# Substitutions in a minibinder against Pseudomonas alkylhydroperoxidase

A helical phenylalanine stood out at the site examined on the target, an alkylhydroperoxidase from Pseudomonas. A second phenylalanine and a leucine lay about a turn away, and the site also took in polar side chains and stretches of loop.

The target sequence was: MSRLSTIHPSSASGIASEIYTSIKKAAGMVPNVYATIGTHSPTGLKAILELDEIIEKGTLSKIEIEAIRLTVGVNAGCDYCITAHTFLAQFAGLSQDTIKKIKIAQPTNIEKFDTLLDFTRTLISSKGVISFRSIQELFNVGYTEKNLIEICFVITSTKFTSLVNRINNTIIDFPHAESKDEIMQNQS

The starting minibinder, 85 residues long, was: SRQAELAYAANLTFGRYYAGEMPAAETRALLDRIAEEASPAVREYISLWQQAIDIRENGEGPPEEPRRRTDLFQRAYDIYVRLEN

The structures and the direction of each change in binding came from computation, and neither was checked by experiment. Each variant carried one substitution in the binder and was compared with the reference, meaning the best design up to that point.

(1) The variant with Y to E at position 8, in helix 1, was predicted to keep about the same affinity. Neither it nor the starting design could be placed reliably on the target, so there were no contacts with which to interpret this exchange of a ring for a carboxylate. The starting design remained the reference.

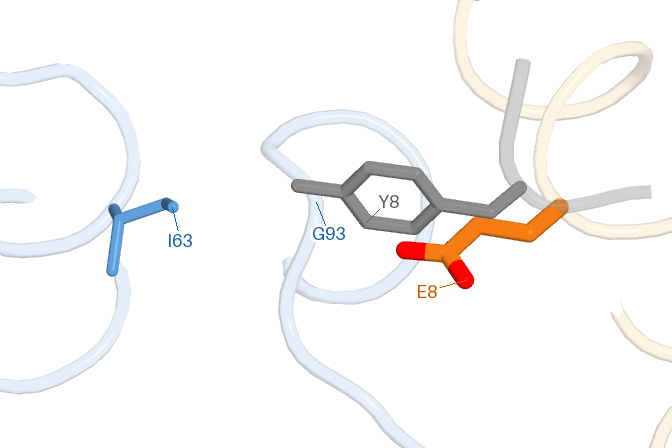
Y to E at binder position 8, with the old side chain in gray, the new one in orange and target residues I63 and G93 in blue. Each close-up shows one of several predicted models, with close polar atoms joined by dashes; the discussion ignores those that don't recur across predictions.

(2) With Y to S at position 45, in helix 3, the binder was expected to bind much as before. The small serine found no consistent partner on the target, and the uncertain placement of the reference left the tyrosine's role open. The substitution was not kept.

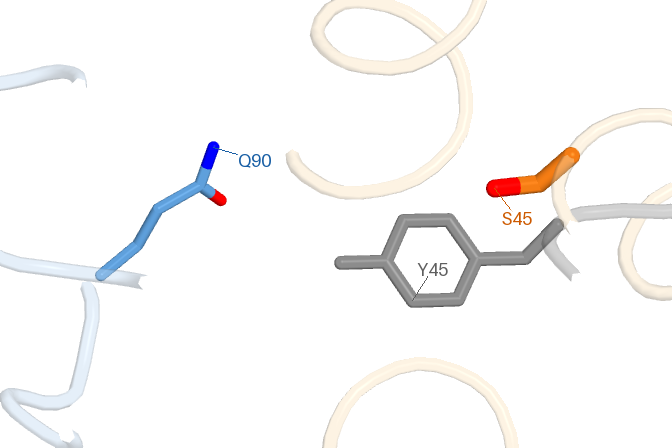
Y to S at binder position 45, with target Q90.

(3) With P to D at position 66, in helix 4, the modelled complex seemed more tightly bound. The binder now took up a defined position, in which D66 lay against target H8 and hydrogen-bonded to it. A carboxylate suits a histidine partner, and removing a proline may also have steadied the helix, although the two effects could not be separated. This variant became the reference.

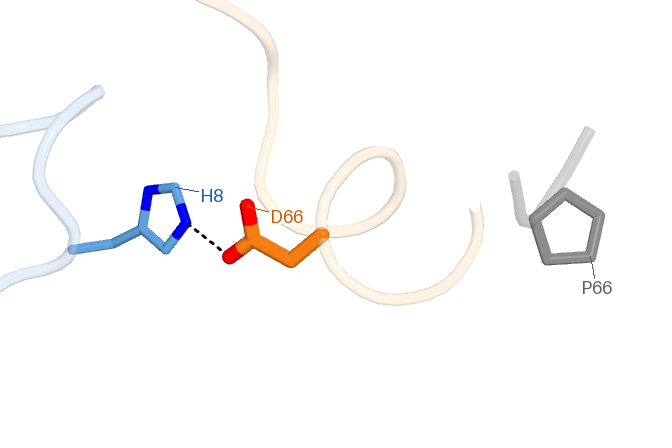
P to D at binder position 66, with target H8 and the earlier binder superposed on the new pose.

(4) The variant with W to L at position 49, in helix 3, gained a great deal of predicted affinity. The tryptophan had rested on target F87 and F91, whereas the leucine touched only F91. Two hydrogen bonds appeared elsewhere, from binder Y8 to the backbone of target G93 and from binder Y45 to target Q90. The bulky indole had probably held the surfaces apart, and a smaller hydrophobic group let them settle together. L49 was carried forward with D66.

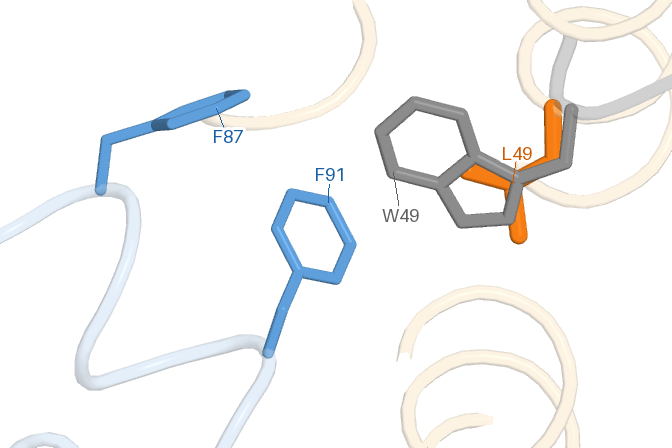
W to L at binder position 49, with target F87 and F91.

(5) With Q to R at position 74, in helix 4, the binder was expected to bind far less avidly. The glutamine had lain against target P175 and hydrogen-bonded to the backbone of H176, but with arginine the binder no longer had a reliable placement. The longer, charged side chain presumably could not reproduce that close approach to the loop. Q74 stayed.

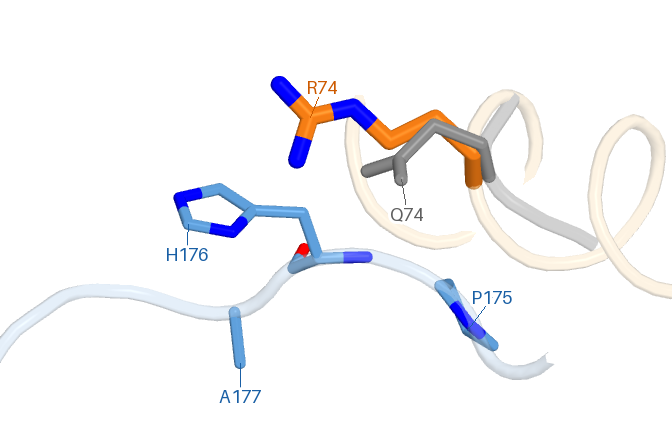
Q to R at binder position 74, superposed on the reference pose, with target P175, H176 and A177.

(6) With F to L at position 73, in helix 4, the computed complex seemed more loosely bound. Like the phenylalanine, the leucine reached target F87 and P175, yet binder Y45 lost its hydrogen bond to target Q90, and binder L49 came away from target F91. The ring may therefore have helped to seat the neighbouring helix as well as its own. The reference was unchanged.

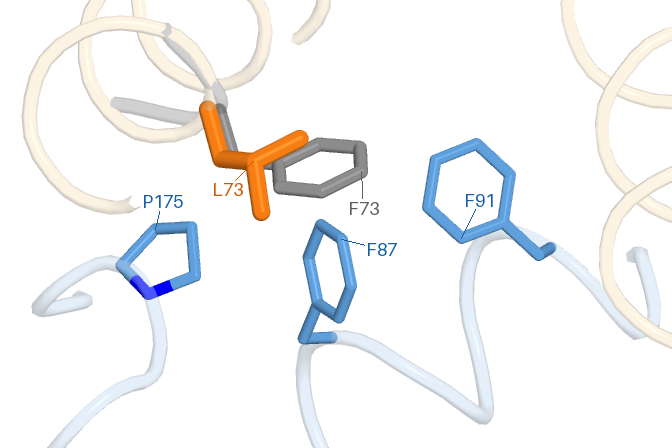
F to L at binder position 73, with target F87, F91 and P175.

(7) The variant with R to L at position 69, in helix 4, lost predicted affinity. The arginine had packed against target M29, while the leucine only grazed G28 and M29, and binder D66 stopped packing against target H8. Leucine might look a natural partner for methionine, but reach apparently mattered more here than hydrophobicity. R69 was retained.

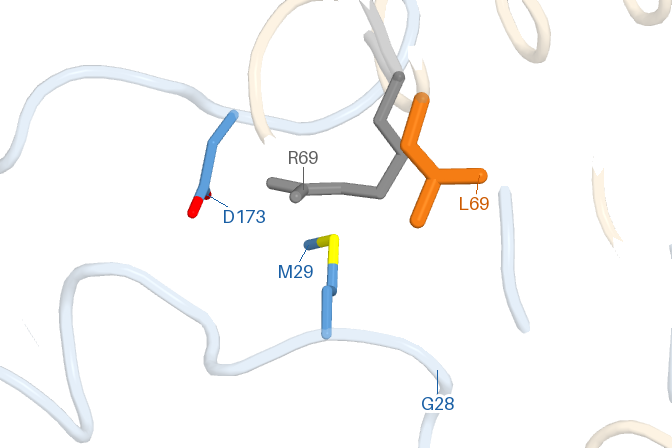
R to L at binder position 69, with target G28, M29 and D173.

(8) With G to P at position 15, in helix 1, the binder was predicted to hold the target far more weakly. The glycine had only brushed target F91, yet the proline left the whole binding arrangement uncertain. Proline lacks the backbone NH that a helix uses and adds bulk, so it may have distorted helix 1 or crowded F91. The glycine stayed.

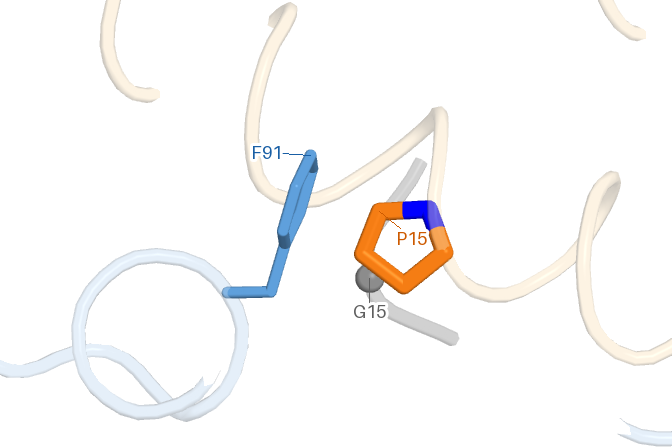
G to P at binder position 15, with target F91.

(9) With T to R at position 70, in helix 4, the modelled complex seemed about as tightly bound as before. The threonine's hydrogen bond to the backbone of target D173 gave way to packing of the arginine against the same residue, with no salt bridge despite the opposite charges. One contact seems to have made up for the other, and the reference kept T70.

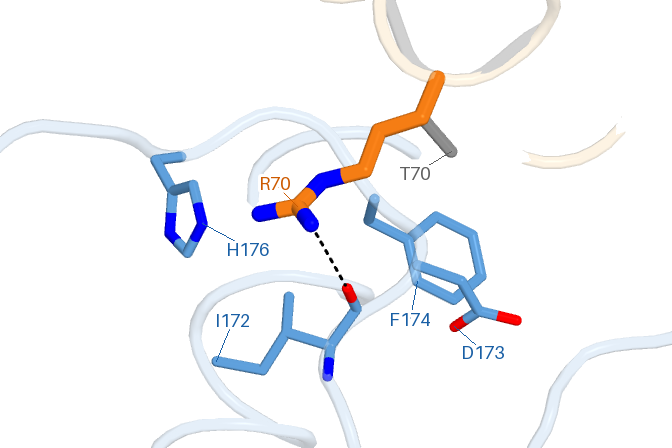
T to R at binder position 70, with target I172, D173, F174 and H176.

(10) The variant with Q to H at position 74 suffered a large loss of computed affinity. As with arginine, the binder could no longer be positioned with confidence. Both replacements can form hydrogen bonds, so polarity alone was apparently not enough. Glutamine's length and flexible, neutral amide probably let it meet target P175 and the H176 backbone at once, and it was again retained.

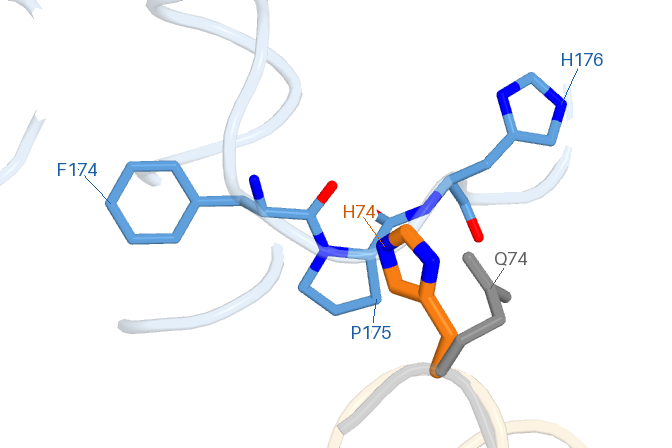
Q to H at binder position 74, superposed on the reference pose, with target F174, P175 and H176.

(11) With A to F at position 19, in helix 1, the binder was expected to bind far more avidly. The alanine had scarcely reached target A26 and K62, whereas the phenylalanine packed against K62, L88, F91 and A92. The ring appeared to fill a vacant space lined by nonpolar side chains and the aliphatic part of the lysine. Binder D66 lost its packing against target H8 but kept the hydrogen bond. This variant, with F19, L49 and D66, became the reference.

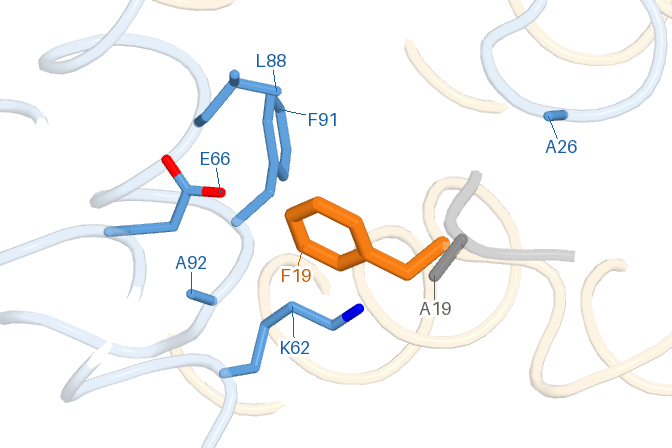
A to F at binder position 19, with target A26, K62, E66, L88, F91 and A92.

(12) With F to L at position 73, now alongside F19, the predicted complex again seemed looser. In this reference F73 touched target F87, F91 and P175. The leucine missed F91, and the hydrogen bond from binder Y45 to target Q90 was lost once more. The extra packing from helix 1 had evidently not made this ring dispensable, and F73 stayed.

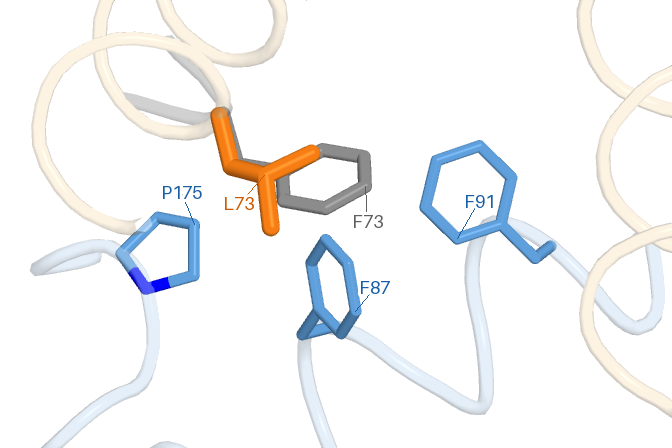
F to L at position 73 of the binder carrying F19, with target F87, F91 and P175.

(13) The variant with Y to E at position 80, in helix 4, was predicted to lose much of its affinity. The tyrosine had lain against target Q90, and with glutamate no dependable arrangement of the complex emerged. A small charged group was probably a poor substitute for the broad face of the ring. The variant was set aside.

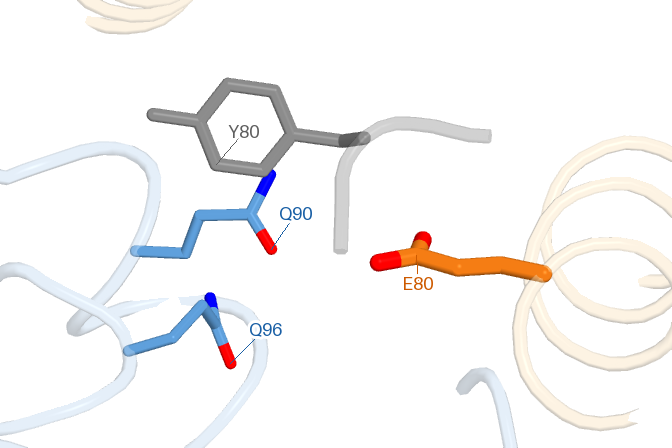
Y to E at binder position 80, superposed on the reference pose, with target Q90 and Q96.

(14) With R to P at position 56, in helix 3, the binder was expected to bind much less avidly. The arginine had hydrogen-bonded to the backbone of target A26 and packed along A27 and G28, while the proline made no lasting contact. Binder R69 gained a hydrogen bond to the backbone of target G28, but binder Y45 lost its bond to target Q90. This suggested a shifted interface, whether from the missing arginine or a distorted helix. R56 was kept.

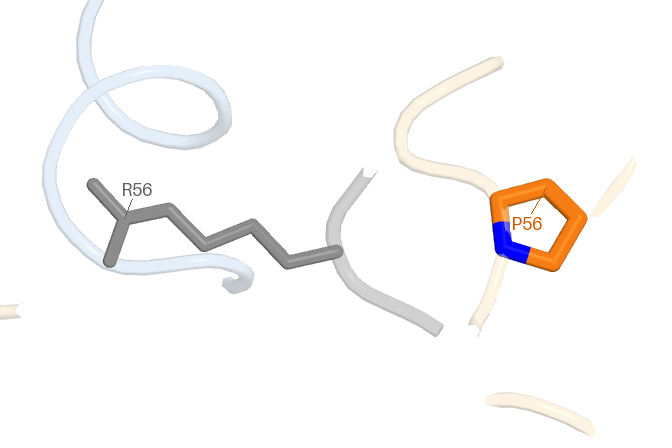
R to P at binder position 56, with the earlier binder superposed on the new pose and no target residue near enough to draw.

(15) With E to Q at position 84, in the C-terminal loop, the computed complex seemed about as tight as the reference. The glutamine still packed against target Q96, although the glutamate's hydrogen bond to that residue's backbone disappeared, as did the contact of binder V81 with it. This edge of the interface seemed to contribute little. The reference did not change.

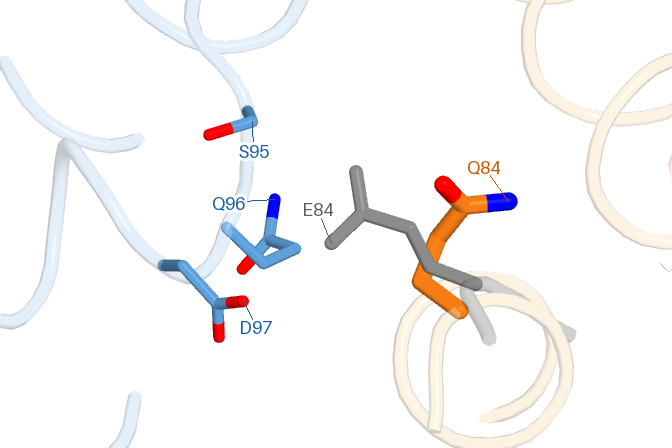
E to Q at binder position 84, with target S95, Q96 and D97.

(16) The variant with F to M at position 73 lost predicted affinity. The methionine kept target F87 and F91 but missed P175, and the bond from binder Y45 to target Q90 disappeared as it had with leucine. Each aliphatic replacement covered only part of the patch, which suggested that the flat ring was needed to span it. F73 was retained.

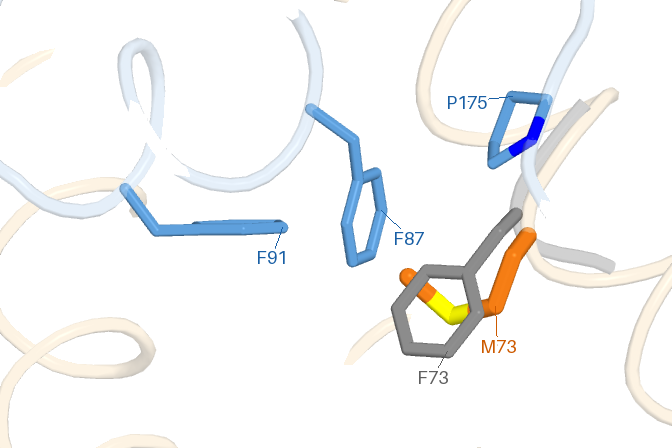
F to M at binder position 73, with target F87, F91 and P175.

The best design overall was variant 11, which combined A to F at position 19, W to L at position 49 and P to D at position 66. It had a confidently modelled interface and was predicted to bind far better than the starting design.

Its sequence was: SRQAELAYAANLTFGRYYFGEMPAAETRALLDRIAEEASPAVREYISLLQQAIDIRENGEGPPEEDRRRTDLFQRAYDIYVRLEN

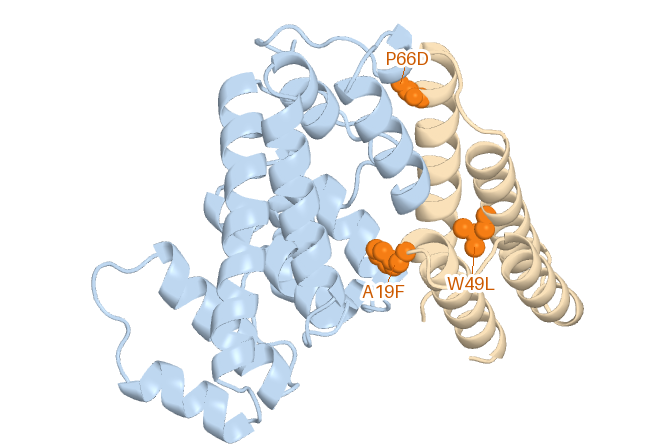
The whole final complex, with the target in pale blue, the binder in pale orange and the substituted side chains F19, L49 and D66 as orange spheres.

Taken together, the predictions favored a binder that covered target F87, L88 and F91 with hydrophobic side chains of well-matched size. That meant phenylalanine rather than alanine at binder position 19, phenylalanine rather than leucine or methionine at 73, and leucine rather than tryptophan at 49. Around this core they favored glutamine at 74 for target P175 and the H176 backbone, tyrosine at 80 against target Q90, aspartate at 66 beside target H8, and long arginines at 56 and 69 for the target stretch from A26 to M29. Binder Y8 and Y45 added hydrogen bonds, but had been substituted only before the binder had a defined placement, so their worth remained untested in the final interface.

Binder positions 70 and 84 each tolerated the one alternative tried. The predictions argued against proline at helical positions 15, 56 and 66, against arginine or histidine at 74, against a shorter hydrophobic group at 69, and against a carboxylate in place of the ring at 80.